# Recognition of an inosine-5'-monophosphate dehydrogenase surface by a helical minibinder

The surface that the binder covered on inosine-5'-monophosphate dehydrogenase from Desulfovibrionales was built from helices and their adjoining loops. Leucine, valine, isoleucine and methionine made much of it hydrophobic, with glutamines and charged side chains among them.

Target sequence: MLKAKDIMTAQVVTLTPDTSIAEAAQTLLEKRINGCPVVNASGKLVGILCQSDLVAQQKRLSLPTVFTLLDGLVPMTSMADLDREMEKIAAISVSQAMTPDPQTVTPETPVEDVATLMVDRGFHTVPVMEAGRVCGVIGMEDILRTLSARK

Starting binder, 94 residues: NKLRERYRLIIAYLRDLLEEGKKELVEAFMLIIFIQLRIRFIESGEVNEEILELYEEIFRDFFELAEEYGFPESAREVFESEREWFRELVKRKR

Predicted structure:
Amino acid sequence: MLKAKDIMTAQVVTLTPDTSIAEAAQTLLEKRINGCPVVNASGKLVGILCQSDLVAQQKRLSLPTVFTLLDGLVPMTSMADLDREMEKIAAISVSQAMTPDPQTVTPETPVEDVATLMVDRGFHTVPVMEAGRVCGVIGMEDILRTLSARK
Amino acid sequence: NKLRERYRLIIAYLRDLLEEGKKELVEAFMLIIFIQLRIRFIESGEVNEEILELYEEIFRDFFELAEEYGFPESAREVFESEREWFRELVKRKR
């Protein structure tokens, strides 16, 4: 029976709560990661940031958005308007955009239970925790790859 | 039209920031825009041809700015990957 430890990514890329969303976006795209665990200075998991959070949180955090720029919904009529949008990218932190207190699994969690959790709760990324620390991460792609291998 | 005028303002502003040495901020803006473009396009129904042309112009102009101002190779690879992905999505919706 496959376990979380058998399919997880063990070299985990993490973010800190104080990381800017600008740096986070760079990390997510450069590493081709849909979601990153957020770990504080003491090593405690405090959240998860996914690429979709940069869209879903846009109104709450007043993030710059192509939708408003391209659709004309926000009046971008001067350089001062654009200055404010750009300053938000530099000022908004991961802690403001992340999902706090994420659901987690252990290395011994059966893959079927991980898949059920991810599907039932709509999670794209689940941290794997051992001894109070993140030891891995599982994405939906890891689950799908595992299911394809059974054919 | 007003959409194109706003876009030109954005591009002129990004160039001004790059001239001021704020390459990292401009790169971050571009990367966030790519994420938003991808997610919006996946969620959209029908595709407006004028918007498609603007998307391609955005990718082209962002890539040209990244080349002109010497963005890291890793950033340029991301830009090209996002452009190729978008072109494939357009083909599938047509």

The binder's second helix made most of the contacts, reaching the target's Leu29, Gln51, Val66 and Met86, while its first and fourth helices added others. Every structure and binding effect described here was computed, and none was measured. Each variant was made from the best design up to that point, called the baseline, and compared with it.

## The second helix and its neighbours

The first edit was leucine 25 to proline, early in the binder's second helix, where the leucine had rested against the target's Met86. The predicted effect was much stronger binding, and the variant became the baseline. Proline kept Met86 and added the target's Glu87 and Ala90, while the binder's Phe29 traded target Ile89 for Gln58, Leu63 and Pro64. Proline is often well tolerated in the first turn of a helix, and its compact ring may have helped this one settle against the target.

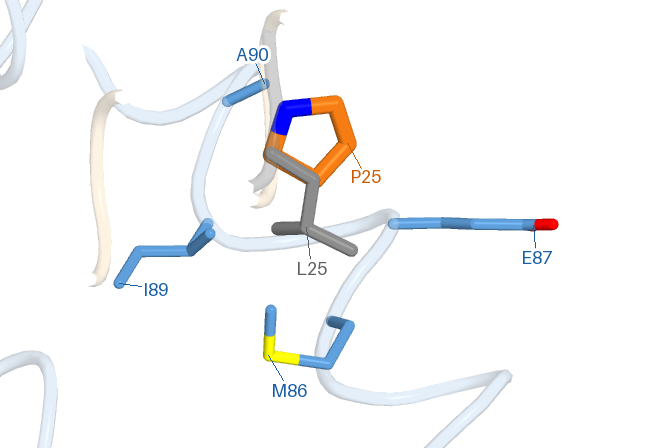
Leucine 25 to proline, with the old binder laid onto the new pose, the old side chain gray, the new one orange, and target Met86, Glu87, Ile89 and Ala90 blue. Only one of the repeated predictions is pictured each time, with dashes for its possible hydrogen bonds; some don't hold up in repeat predictions, and the text doesn't count them.

Glutamine 36 to asparagine shortened a second-helix side chain that had touched the target's Val55, Thr65 and Val66 and hydrogen-bonded to the Val66 backbone. Compared with the baseline, it produced much looser predicted binding. Asparagine retained Val55 and bonded to the target's Gln58 instead. In this setting, the shorter amide apparently failed to reach the backbone partner.

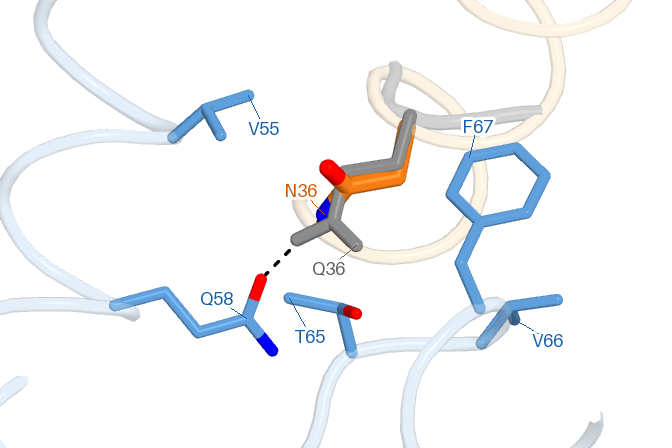
Glutamine 36 to asparagine among target Val55, Gln58, Thr65 and Val66.

The next variant combined arginine 6 to glutamate, tyrosine 55 to phenylalanine and serine 74 to methionine, on the first, third and fourth helices. On the target, arginine had bonded to the Gly72 and Val74 backbones, tyrosine had touched Leu70, and serine had bonded to Gln26. The substitutions greatly reduced predicted affinity. No reliable bound arrangement emerged, so contacts could not explain the loss.

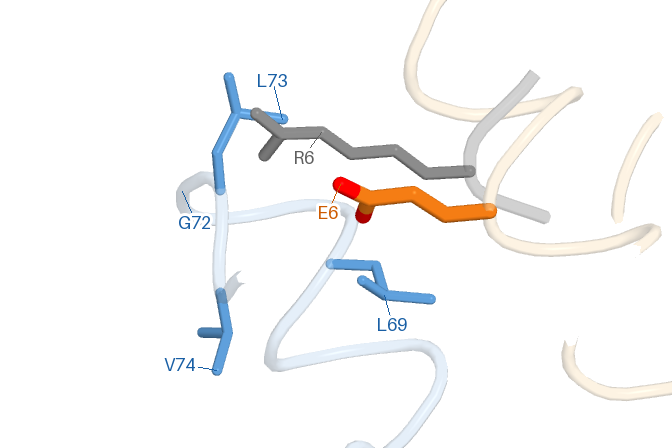
Arginine 6 to glutamate near target Leu69, Gly72, Leu73 and Val74.

Glutamate 27 to tryptophan and alanine 75 to glycine altered two residues that had grazed the target's Gln26, while tyrosine 55 to leucine altered a contact with its Leu70. The computed binding call was a loss. Tryptophan hydrogen-bonded to Gln26, but leucine scarcely reached Leu70, and the binder's Glu82 lost its salt bridge to target Arg32. Thinner packing or a helix loosened by glycine could have outweighed the new bond.

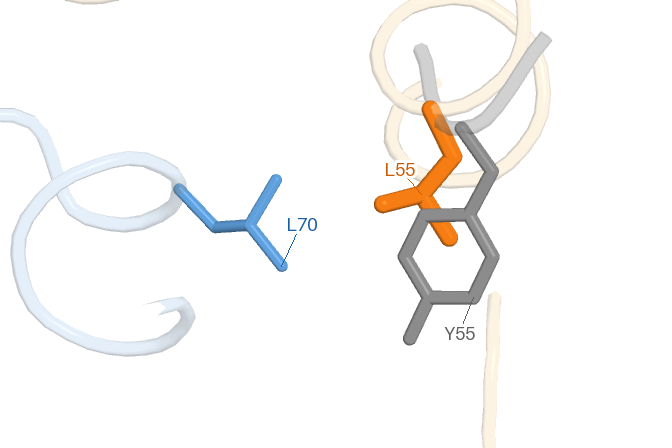
Tyrosine 55 to leucine beside target Leu70.

Leucine 37 to alanine and tyrosine 55 to aspartate replaced side chains lying against the target's Val66 and Leu70, respectively. Carrying both, the binder was expected to attach much less firmly. Neither new residue held a steady contact, and the binder shifted. A methyl group and a carboxylate were probably poor cover for this hydrophobic patch.

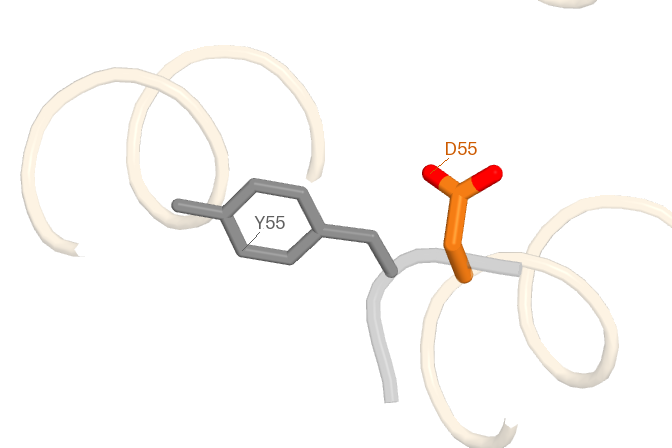
Tyrosine 55 to aspartate, with the old binder laid onto the new pose and no target residue near enough to draw.

Isoleucine 32 to valine, leucine 37 to lysine and isoleucine 39 to methionine all fell on the second helix. The first position had touched the target's Leu54, Gln58 and Ile89, the second Val66, and the third Gln51. In summary, the prediction was a large setback. The binder could not be placed with confidence, leaving the cause uncertain, although lost bulk and a charge beside a hydrophobic patch were both plausible.

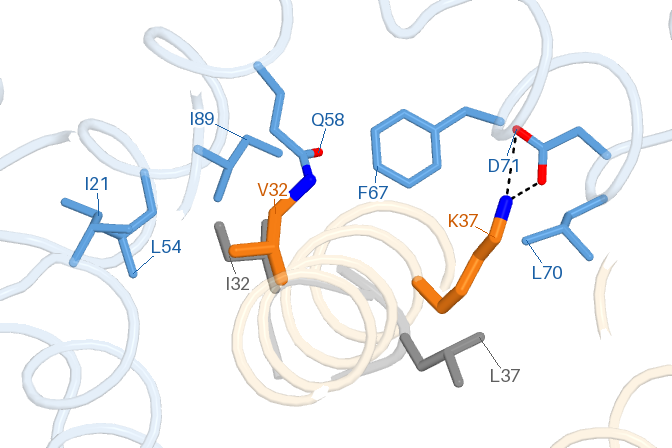
Isoleucine 32 to valine and leucine 37 to lysine, with target Leu54, Gln58, Leu70 and Ile89.

## Along the target's Ala22 to Glu30 helix

Isoleucine 42 to glutamine changed a second-helix residue with no steady partner, and serine 74 to arginine changed one bonded to the target's Gln26. The predicted effect was stronger binding, and both edits entered the baseline. Glutamine hydrogen-bonded to the target's Asn34 and Gln51. Arginine lay along Gln26, bonded to target Thr27 and formed salt bridges with Glu23 and Glu30. A long cation seemed well suited to this acidic face, though either edit could have supplied the gain.

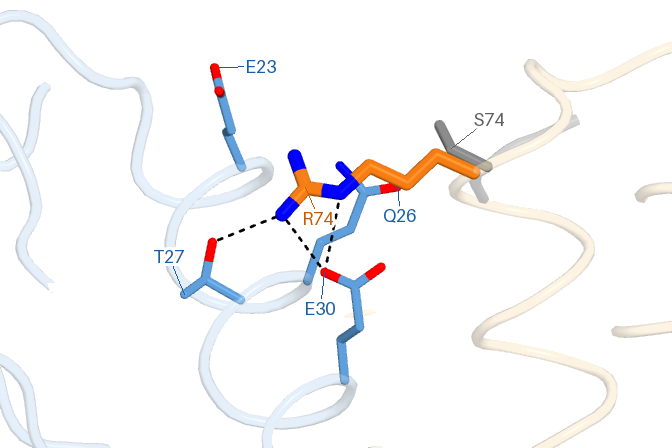
Serine 74 to arginine facing target Glu23, Gln26, Thr27 and Glu30.

Alanine 28 to leucine, on the second helix, came with isoleucine 58 to valine, on the third. Alanine had touched the target's Ala90, and isoleucine had brushed its Val66 and Leu70. Against the baseline, the pair produced much looser modelled binding. Leucine reached target Ile21, Ala22, Ile89 and Ala90, but valine had no steady contact, and the binder's Arg38 lost its hold on target Leu28 and Leu29. The added bulk may have disturbed packing farther along the helix.

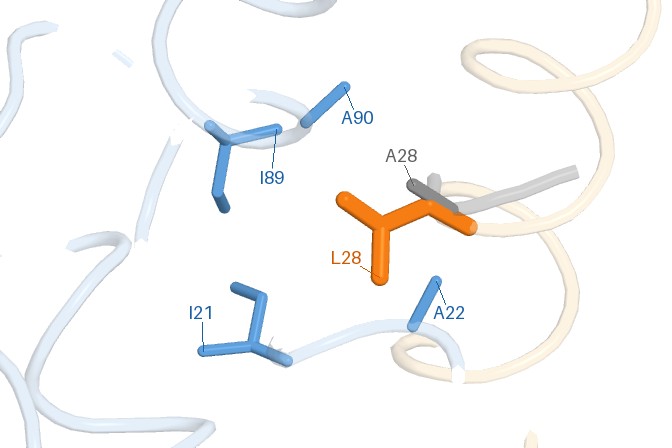
Alanine 28 to leucine among target Ile21, Ala22, Ile89 and Ala90.

Proline 25 to leucine, glutamine 42 to phenylalanine and arginine 74 to glutamine replaced the partners of three target sites: Met86 and Glu87, Asn34 and Gln51, and the face bearing Glu23 and Glu30. The substitutions sharply reduced predicted affinity. The binder shifted, leaving leucine just grazing target Ala90, phenylalanine without a steady partner and glutamine barely at Glu30. Lost proline packing, hydrogen bonds and salt bridges could each have contributed.

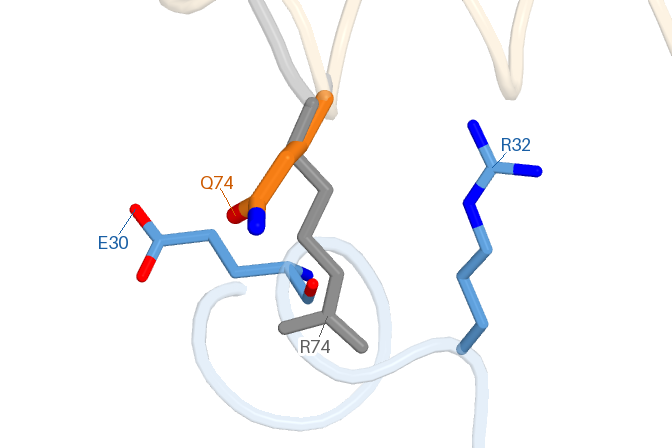
Arginine 74 to glutamine near target Glu30 and Arg32, with the old binder laid onto the new pose.

Alanine 28 to threonine was a single edit at the contact with target Ala90. The computed call was essentially no change, and the baseline stood. Threonine added the target's Ala22 and Ile89, while the binder's Gln42 lost its bond to target Gln51. The site apparently had room for a small branched residue without rewarding it.

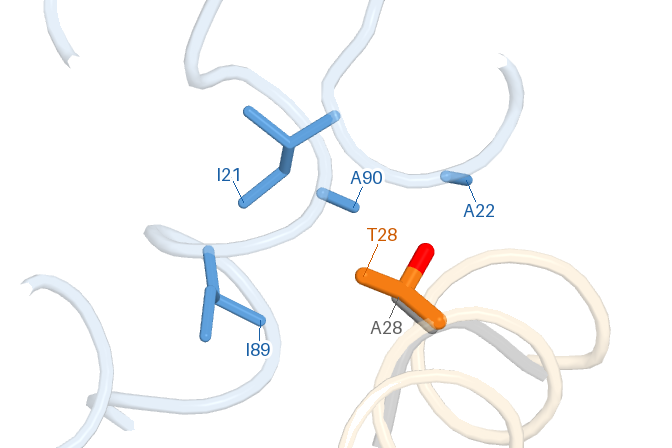
Alanine 28 to threonine among target Ile21, Ala22, Ile89 and Ala90.

Tyrosine 7 to leucine altered a first-helix contact with the target's Leu70, and leucine 31 to histidine a second-helix contact with its Ala22 and Gln26. With these edits, the binder was expected to hold far less firmly. The new leucine hardly met Leu70, histidine lay on target Gln26 and Leu29, and the binder's Ala75 lost its backbone bond to Gln26. Losing the aromatic ring or partly burying a polar one may have been responsible.

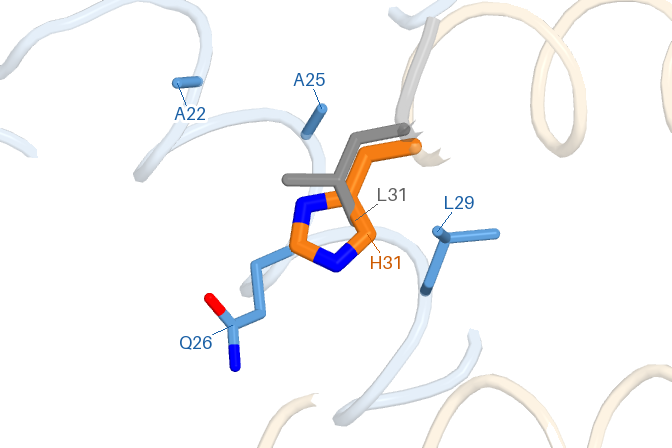
Leucine 31 to histidine beside target Ala22, Ala25, Gln26 and Leu29.

## Around the target's Thr65 to Leu70 segment

Leucine 3 to alanine, glutamine 36 to asparagine and leucine 54 to phenylalanine came together. The leucines, on the first and third helices, had touched the target's Leu70, while glutamine had touched its Val55 and Thr65 and bonded to Gln58. Overall, the prediction was an improvement, and all three edits were carried forward.

Alanine only skimmed the target, whereas phenylalanine covered both Leu69 and Leu70. Asparagine lay against target Thr65 and Val66 and bonded to both Gln58 and the Val66 backbone. It had missed that backbone bond when introduced alone on an earlier baseline, so its value probably depended on how the surrounding residues seated the helix.

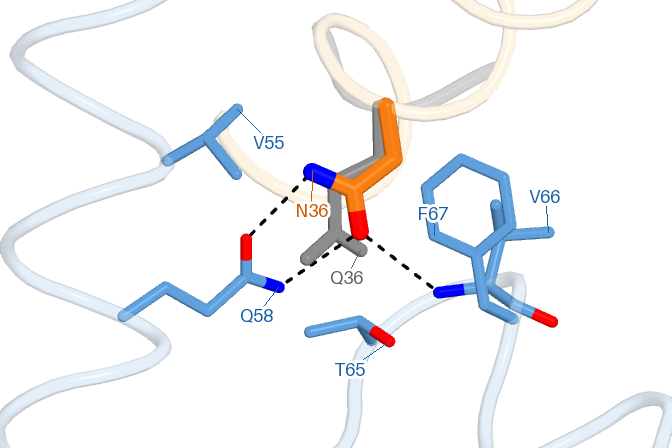
Glutamine 36 to asparagine with target Gln58, Thr65, Val66 and Phe67.

Asparagine 36 to histidine replaced that doubly bonded amide, and isoleucine 39 to threonine changed a contact with the target's Gln51. Relative to the baseline, they produced looser predicted binding. Threonine hydrogen-bonded to Gln51, while histidine touched target Val55, Thr65 and Phe67 but made neither of the amide's bonds. The ring probably could not present its polar atoms in the same geometry, though its effect was not isolated.

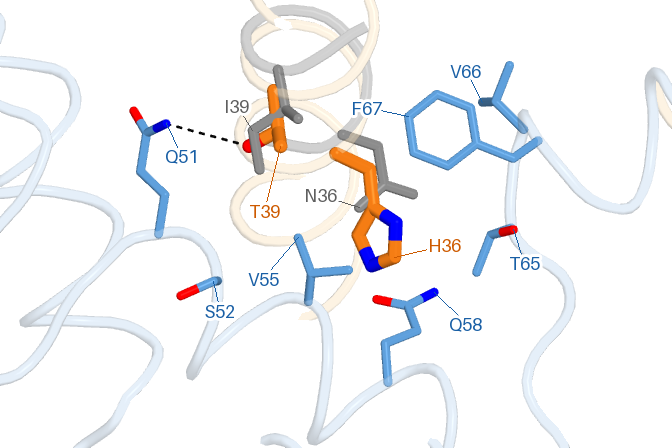
Asparagine 36 to histidine and isoleucine 39 to threonine near target Gln51, Val55, Gln58, Thr65 and Phe67.

## The flanks and centre of the interface

Tyrosine 7 to tryptophan and tryptophan 85 to tyrosine exchanged aromatic rings on the first and fourth helices, which had met the target's Leu69 and Arg32, respectively. The modelled call was a loss. Both rings kept their partners while other first-helix contacts rearranged, so the contacts offered no clear explanation.

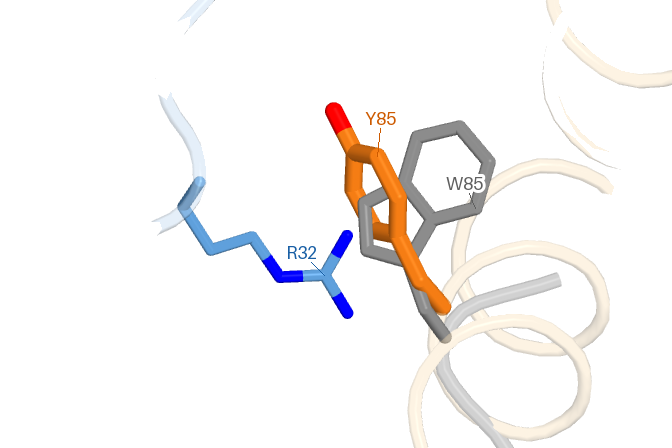
Tryptophan 85 to tyrosine beside target Arg32.

Leucine 17 to isoleucine reshaped a first-helix residue lying on the target's Met79 and Asp83. The predicted effect was binding neither appreciably stronger nor weaker, and the edit was not kept. Isoleucine held both partners and added target Met86, suggesting that either hydrophobic shape served here.

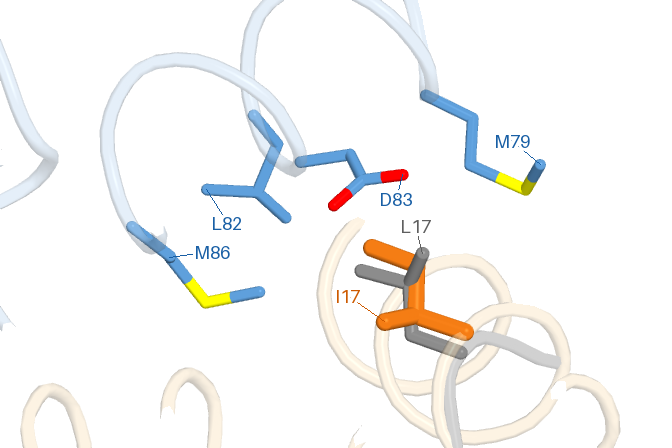
Leucine 17 to isoleucine near target Met79, Leu82, Asp83 and Met86.

Arginine 38 to aspartate reversed a charge on the second helix. Arginine had bonded to the target's Leu28 and Leu29 backbones and rested on Leu29, close to the like-charged Arg32. The substitution was roughly neutral for predicted affinity, so arginine stayed. Aspartate kept the Leu29 packing and formed a salt bridge with Arg32, which plausibly offset the lost backbone bonds.

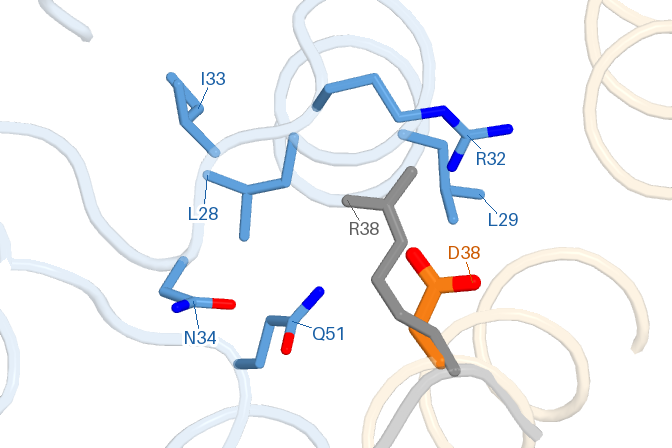
Arginine 38 to aspartate near target Leu28, Leu29 and Arg32.

Alanine 28 to threonine, isoleucine 32 to leucine and isoleucine 51 to valine came next. On the target, the first had touched Ala90, the second Gln58 and Ile89, and the third, from the binder's third helix, Leu70. The computed call was little or no change, and the baseline remained. Threonine added target Ala22 and leucine added Ile21 and Leu54, while valine nearly lost Leu70. Gains and losses in packing may have cancelled.

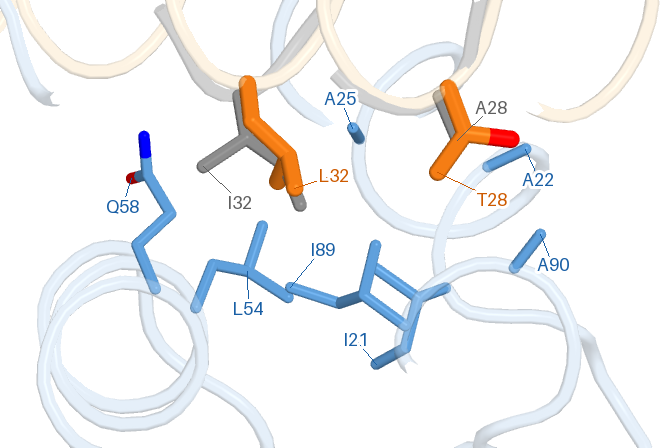
Isoleucine 32 to leucine and alanine 28 to threonine among target Ile21, Ala22, Leu54, Ile89 and Ala90.

Arginine 6 to valine, leucine 37 to phenylalanine and arginine 38 to threonine were also combined. The first arginine had bonded to the target's backbone at Gly72 and the second at Leu28 and Leu29, while leucine had touched its Val66. Carrying these edits, the binder was expected to attach much less firmly. Valine met target Val74, phenylalanine stayed on Val66, and threonine only brushed Gln51. Giving up the backbone bonds without a compensating salt bridge was a possible cause.

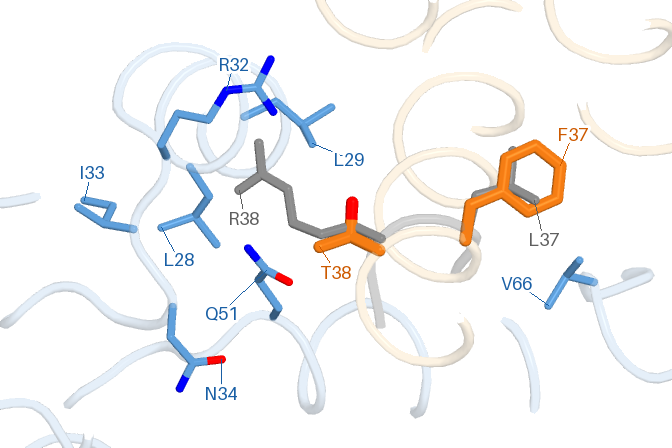
Arginine 38 to threonine and leucine 37 to phenylalanine with target Leu29, Arg32, Gln51 and Val66.

## The interface as a whole

The best design was: NKARERYRLIIAYLRDLLEEGKKEPVEAFMLIIFINLRIRFQESGEVNEEILEFYEEIFRDFFELAEEYGFPERAREVFESEREWFRELVKRKR

It carried leucine 3 to alanine, leucine 25 to proline, glutamine 36 to asparagine, isoleucine 42 to glutamine, leucine 54 to phenylalanine and serine 74 to arginine. Its interface was modelled with confidence, and its predicted binding was far better than that of the starting binder.

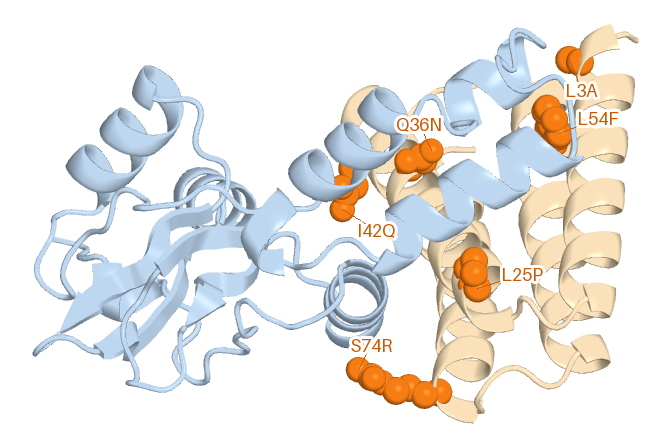
The final complex, with the target pale blue, the binder pale orange and side chains that differ from the start as orange spheres.

The predictions favored a closely fitted, largely hydrophobic second helix on the binder, with Phe29, Leu31, Ile32, Ile35 and Leu37 carrying much of the packing. Proline at 25, against target Met86 and Glu87, was the only gain traced to a single edit. Position 28 accepted the small residues alanine and threonine, and position 36 suited an amide, whose better length depended on the rest of the design.

Around that helix, the favored binder placed aromatic rings at 7, 54 and 55 over the target's Val66, Leu69 and Leu70, and arginine at 74 between its Glu23 and Glu30. The binder's Gln42 arrived with that arginine but was not among the final contacts. Arginine at 6 bonded to the target's backbone, position 17 took leucine or isoleucine, and position 38 took arginine or aspartate, each finding a polar partner.

The predictions disfavored variants that replaced the binder's Arg6, Tyr7, Leu37, Ile39 or Tyr55, put leucine at 28, or put histidine at 31 or 36, although all these edits came in combination. Extra contacts alone did not ensure a predicted gain, and trading established hydrogen bonds or hydrophobic cover for them was generally best avoided.